The starting design is a 63-residue minibinder whose two helices, joined by a short loop, lie against a mostly helical face of the FAD assembly factor SdhE from Pseudomonadota. All structures and binding changes here are computed predictions, not experimental observations.

Target: MTALIAEEDISRIRWHCRRGMLELDMVLARFLEEHIDRLATPQWQEFERLVALEDQVLWQRITATAVTDSTVERLLRGCIVS

Starting binder: QEEEEEEERELRRILRIARRILRRFSKKSGEKARIIMRIARRFIRRLMRRFRRRRAEEEEEEQ

Backbone model:
Amino acid sequence: MTALIAEEDISRIRWHCRRGMLELDMVLARFLEEHIDRLATPQWQEFERLVALEDQVLWQRITATAVTDSTVERLLRGCIVS
Amino acid sequence: QEEEEEEERELRRILRIARRILRRFSKKSGEKARIIMRIARRFIRRLMRRFRRRRAEEEEEEQ
Repeated sequence: MTALIAEEDISRIRWHCRRGMLELDMVLARFLEEHIDRLATPQWQEFERLVALEDQVLWQRITATAVTDSTVERLLRGCIVS
Repeated sequence: QEEEEEEERELRRILRIARRILRRFSKKSGEKARIIMRIARRFIRRLMRRFRRRRAEEEEEEQ
């Protein structure tokens, strides 16, 4: 099953992982800028819980197409620029 | 090379946003302000870890 992986391929994989997490950080920062003055304590508690998740789990939640009851998740999805 | 410079610019921009939030809420009291401050501090720690990893990788390549 294991394929031979050259060092250049490892560097490319590392770069893509970093870039994916940069996009998450941009979304989180955009959320903060957009909503800092609009949301109440319950939404900030929820946001804090969401950002405590592992990055890949959080990214999967905000890029998913499934319906969510979470106001914060919906707003985060709106901060994705594409 | 240009992509790495763009990535660093984006990270610095994001860091400025987080620091501005810390400054803005540093004198406020209440549960909401405390939560926002915790979020901003955690966010800055994430960003600083990314900067440290980049520098470590650059040093390995220079060796």

The binder's first helix runs from target W15 to D37. Its second covers a hydrophobic patch including target L28, L32 and W44, and pairs arginines with target D25, E48 and D55. Each round mutates the current lead, the best binder so far.

## Round 1

Problem: Would E7D with I21W hurt binding?

Solution: Yes, it is predicted to hurt, so the lead stays. The shorter D7 moves its salt bridge from target R18 to R19. W21 adds target A29 and E33 to isoleucine's contact with L32, while binder E31 loses its hydrogen bond to target Q45. Either mutation could be responsible.

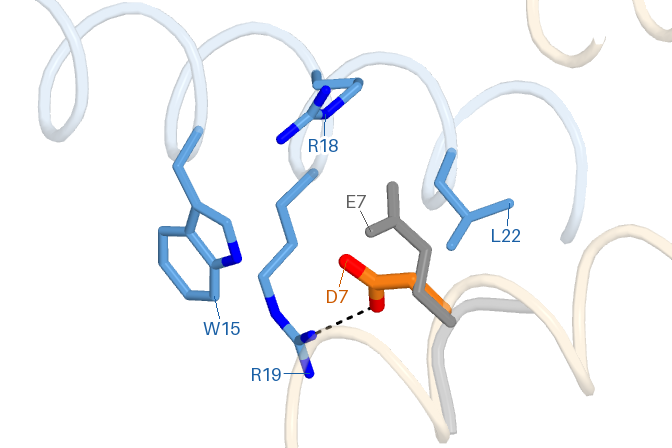
E7D beside target W15, R18, R19 and L22, with the old side chain gray, the new one orange and the target blue. Only one of the repeated predictions is pictured each time, with dashes for its possible hydrogen bonds; a bond that most other predictions lack is treated as absent in the text.

## Round 2

Problem: Does binding rise after K32Q, R50S and E62A?

Solution: No, predicted binding falls sharply, and no reliable complex emerges. In the lead, K32 touches target A40 and W44, and E62 has no steady partner. R50 hydrogen-bonds to the target's M21 backbone and pairs with its D25 and D55. Serine lacks that reach and charge, making R50S a plausible cause.

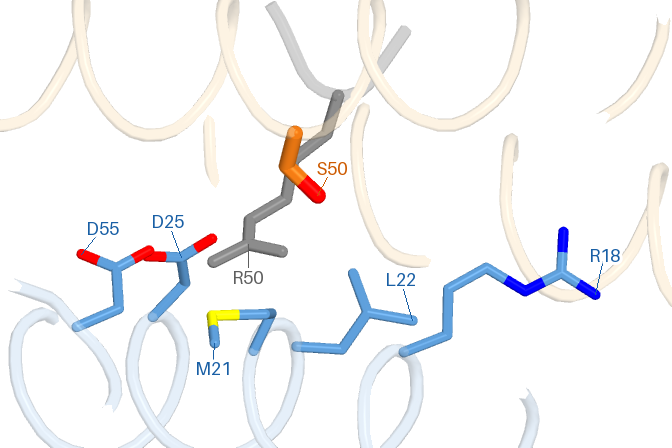
R50S near target M21, D25 and D55.

## Round 3

Problem: How do E7F and I35S affect the favorability of binding?

Solution: It is predicted to drop steeply. F7 still touches target L22 but cannot form the salt bridge to R18. S35 trades isoleucine's packing against target W44, Q45 and E48 for hydrogen bonds to E48 and the W44 backbone, probably a poor exchange for buried nonpolar surface.

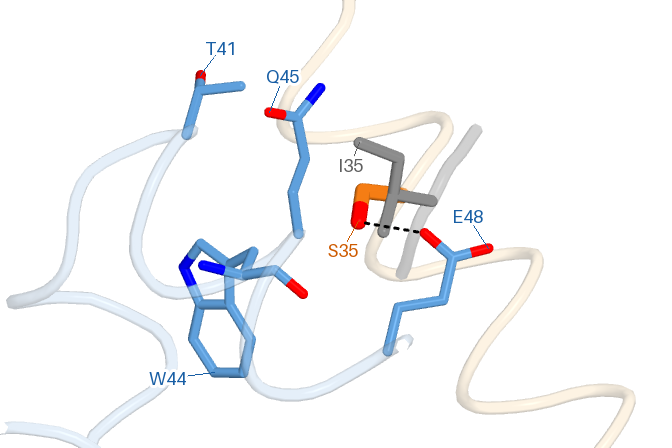
I35S beside target W44, Q45 and E48.

## Round 4

Problem: With G30S, K32Q and F43I, the variant and the current lead bind about equally. True or false?

Solution: True, as modelled, and the lead stays. Binder position 30 still has no steady contact, and Q32 keeps lysine's packing against target A40 and W44. F43 touches target D25, L28, A29 and L32, whereas I43 keeps only L28. New contacts, including binder I17 with target A29 and binder I39 with target L32, may compensate.

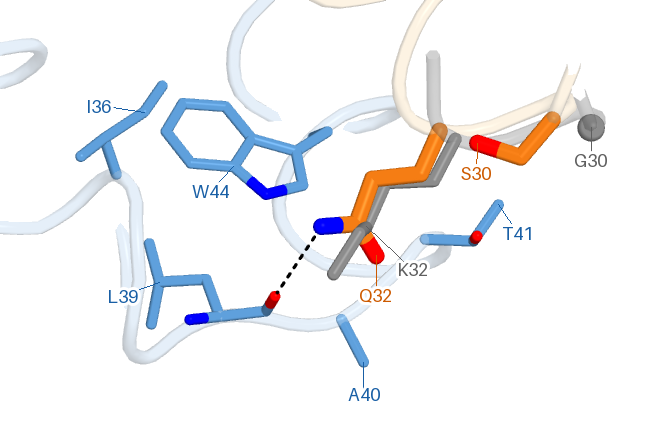
K32Q and G30S, shown with target A40 and W44.

## Round 5

Problem: Should we worry about binding after A18P and S29E?

Solution: No, predicted binding improves, and this variant becomes the current lead. Neither position steadily touches the target before or after, though binder I17 gains contact with target A29. Proline might bend the first helix favorably, but the contacts do not really explain the gain.

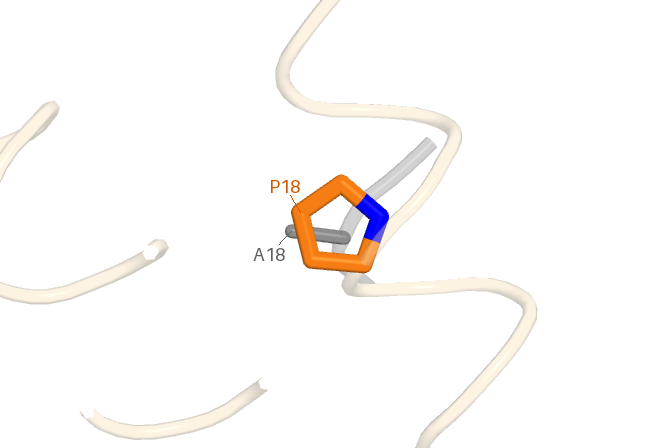
A18P, with no target residue near enough to draw.

## Round 6

Problem: Would E7N, I35S and I36L weaken the binder's hold?

Solution: Yes, the predicted loss is large, and the binder's placement is uncertain. In the lead, E7 pairs with target R18, while binder I35 and I36 both rest against target W44. As in round 3, losing a charge at position 7 and nonpolar bulk at 35 may both matter.

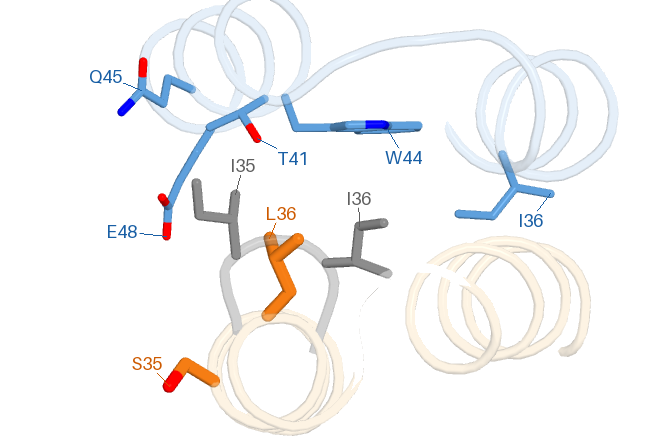
I35S and I36L, overlaid on the earlier pose near target I36, W44 and E48.

## Round 7

Problem: Does binding increase with L11K, F25Y and L47F?

Solution: No, it is predicted to fall. K11 loses leucine's contact with target L22. Y25 keeps its packing against target I36 and adds hydrogen bonds to that backbone and target D37. F47 still touches target D25, but binder R46 loses its salt bridge there. The losses apparently outweigh the new hydrogen bonds.

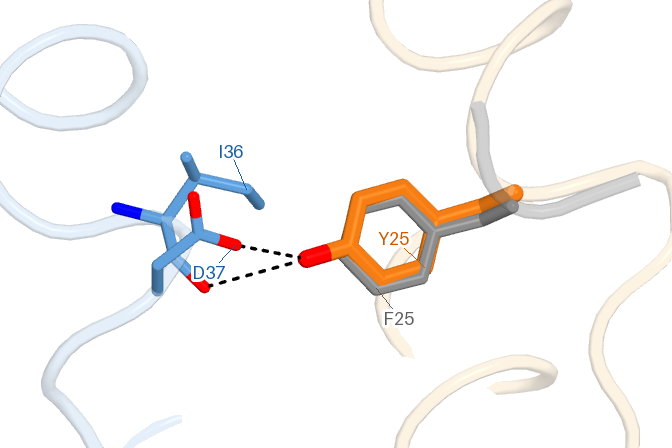
F25Y beside target I36 and D37.

## Round 8

Problem: What happens to the favorability of binding with E10M, R42I and F43L?

Solution: It goes down in the prediction. M10 loses glutamate's light contact with target L22 and M26, and binder position 42 stays peripheral. L43 keeps target L28 and L32 and gains V51, but loses D25 and A29. The binder shifts, loosening its first helix from target L22 and M26, which may explain the decline.

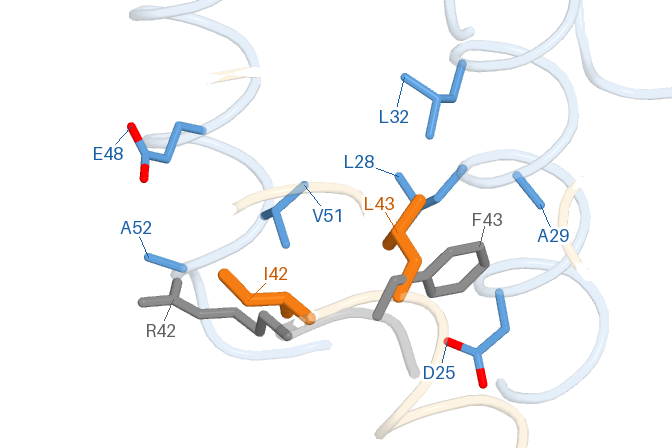
F43L and R42I near target L28, L32 and V51.

## Round 9

Problem: I36Y with R46L leaves binding about level with the current lead. True or false?

Solution: False; predicted binding is much worse, with no dependable bound arrangement. Leucine cannot replace R46's salt bridges to target D25 and D55. Tyrosine may also crowd the space that binder I36 fills against target I36 and W44.

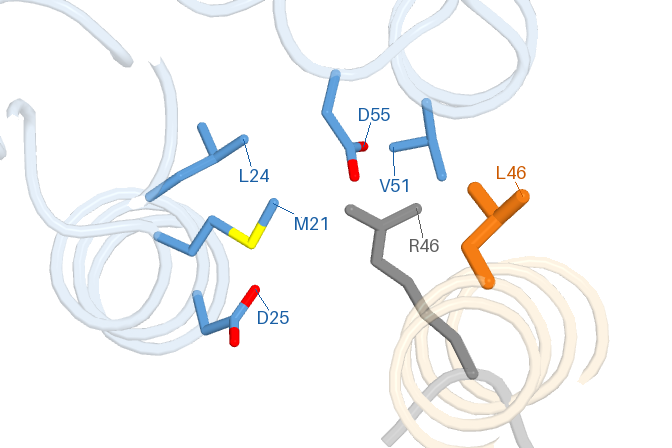
R46L near target D25 and D55.

## Round 10

Problem: Are E7I, K32W and I35D cause for concern?

Solution: Yes, binding is predicted to worsen greatly, and the new contacts cannot be trusted. E7I removes the partner of target R18, and K32W adds bulk where lysine meets target A40 and W44. I35D puts an acid at a packing site beside target E48, where repulsion is plausible.

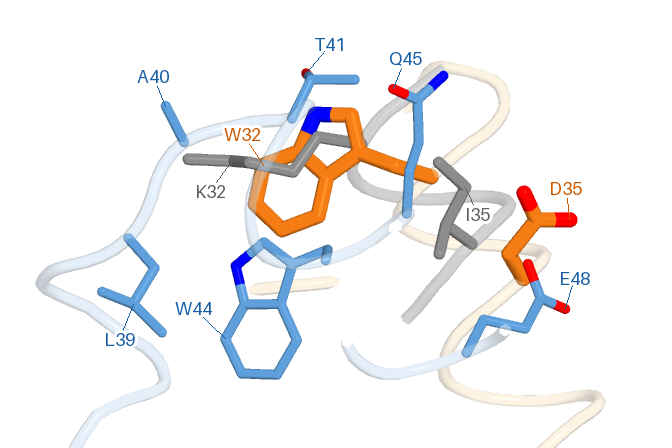
K32W and I35D, overlaid on the earlier pose near target A40, W44 and E48.

## Round 11

Problem: Would E10M with F43I hurt binding?

Solution: Yes, it is predicted to hurt badly. I43 again keeps only target L28, but now the binder shifts, and position 10 leaves target L22 and M26 for I5. F43I is tolerated in round 4, and E10M also accompanies the shift in round 8, so E10M or the combination may be responsible. The lead has also changed since round 4.

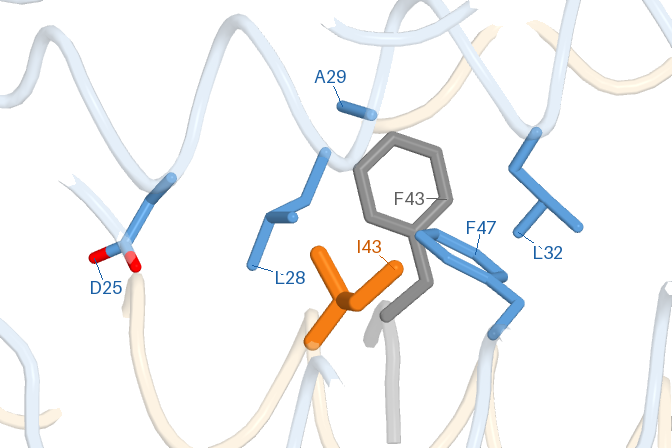
F43I near target L28, A29 and L32, with the old binder overlaid on the new pose.

## Round 12

Problem: Does binding rise after R24K, R38P and L47E?

Solution: No, predicted binding drops sharply, leaving no convincing placement. Lysine might preserve R24's salt bridge to target D37. Proline, however, removes binder R38's pairing with target E48 and may distort the helix. L47E sets an acid where leucine touches the acidic target D25.

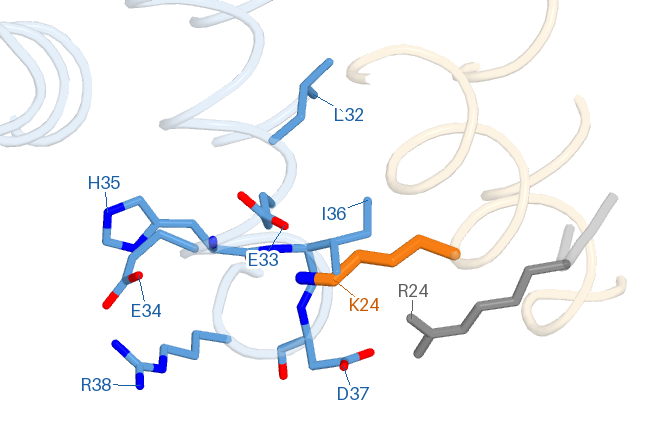
R24K, overlaid on the earlier pose near target E33 and D37.

## Round 13

Problem: How do F25M, E31Q and F43Q change the favorability of binding?

Solution: It is predicted to plunge, and the bound structure is unclear. In the lead, F25 rests against target I36, E31 hydrogen-bonds to target Q45, and F43 covers target L28 and L32. Polar glutamine probably suits those leucines poorly, although its effect is not isolated.

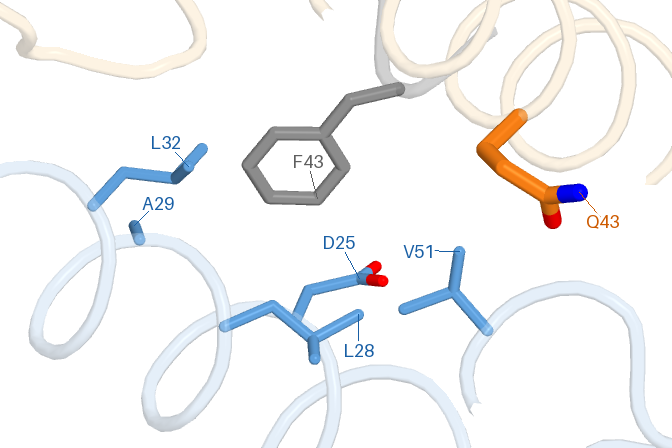
F43Q, overlaid on the earlier pose near target L28, A29 and L32.

## Round 14

Problem: The variant with I14L and K32Q binds about as well as the current lead. True or false?

Solution: True, by prediction, so neither mutation is kept. L14 touches target D25 and M26, as isoleucine does. Q32 retains target A40 and W44 and adds hydrogen bonds to the backbone of target L39 and T41, without evident benefit.

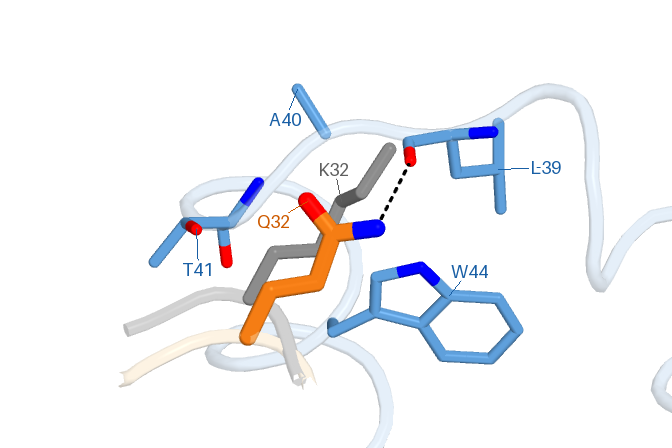
K32Q beside target L39, A40, T41 and W44.

## Round 15

Problem: Should we worry about L11V, I14M and E58I?

Solution: No, they are expected to enhance binding, and the variant becomes the current lead. M14 keeps target D25 and M26 and also reaches A29. The smaller V11 only grazes target L22, and binder position 58 still has no steady contact. Methionine's flexible reach may explain the gain, but it is not tested alone.

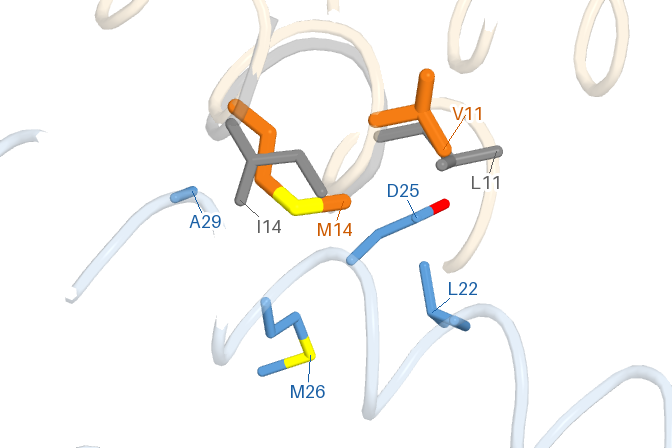
I14M and L11V beside target L22, D25, M26 and A29.

## Round 16

Problem: Would I39N, R46L and L47K impair binding?

Solution: Yes, severely in the prediction, which yields no trustworthy complex. I39N introduces polarity where isoleucine meets target F47 and E48. R46L again removes the charge that pairs with target D25 and D55, and lysine in place of L47, beside target D25, does not rescue the variant.

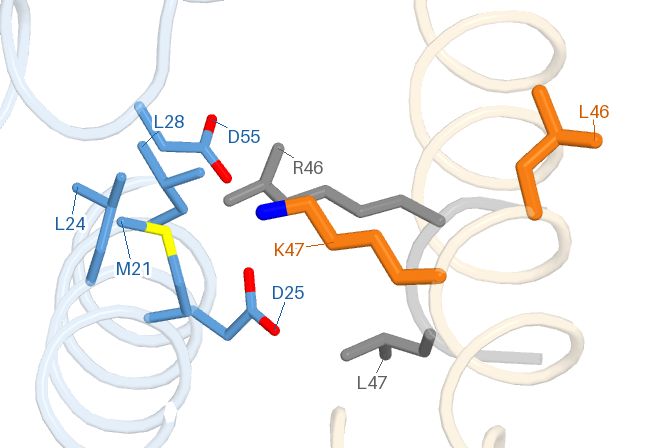
L47K and R46L, overlaid on the earlier pose near target D25 and D55.

## What SdhE wants from a binder

The best design comes from round 15 and carries L11V, I14M, A18P, S29E and E58I. It is predicted to bind far better than the start, with a confidently modelled interface.

Final binder: QEEEEEEEREVRRMLRIPRRILRRFSKKEGEKARIIMRIARRFIRRLMRRFRRRRAEIEEEEQ

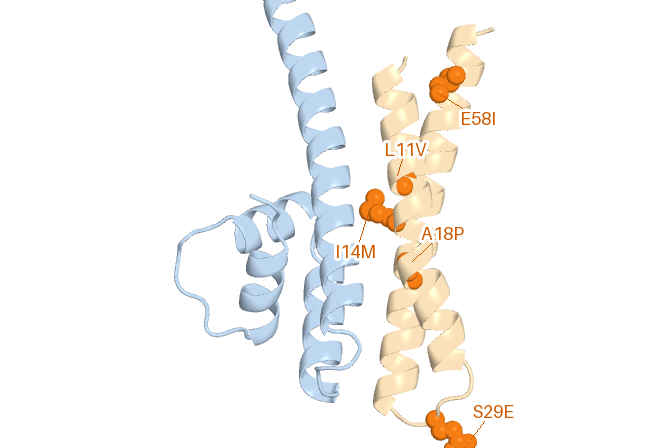
The final complex, with the target pale blue, the binder pale orange and the mutated side chains as orange spheres.

The predictions favor a nonpolar core: binder I21, F25, I35, I36, I39 and F43 against target L28, L32, I36, W44 and F47. Binder position 14 accepts several hydrophobic side chains, with methionine in the best design. Position 43 tolerates isoleucine in one setting, but phenylalanine looks safer, while position 32 accepts lysine or glutamine.

Around this core, the predictions favor arginines facing the target's acids, especially binder R46 near target D25 and D55. Binder R20, R24 and R38 pair with target E33, D37 and E48, respectively. Binder E7, E10 and R50 also look worth keeping, though in the final model they pack around target M21, L22 and M26 without salt bridges.

The predictions disfavor variants that put polar residues at binder positions 35, 39 or 43, remove R46 or R50, or add acids beside target D25 or E48. Because every round combines mutations, these preferences remain inferences.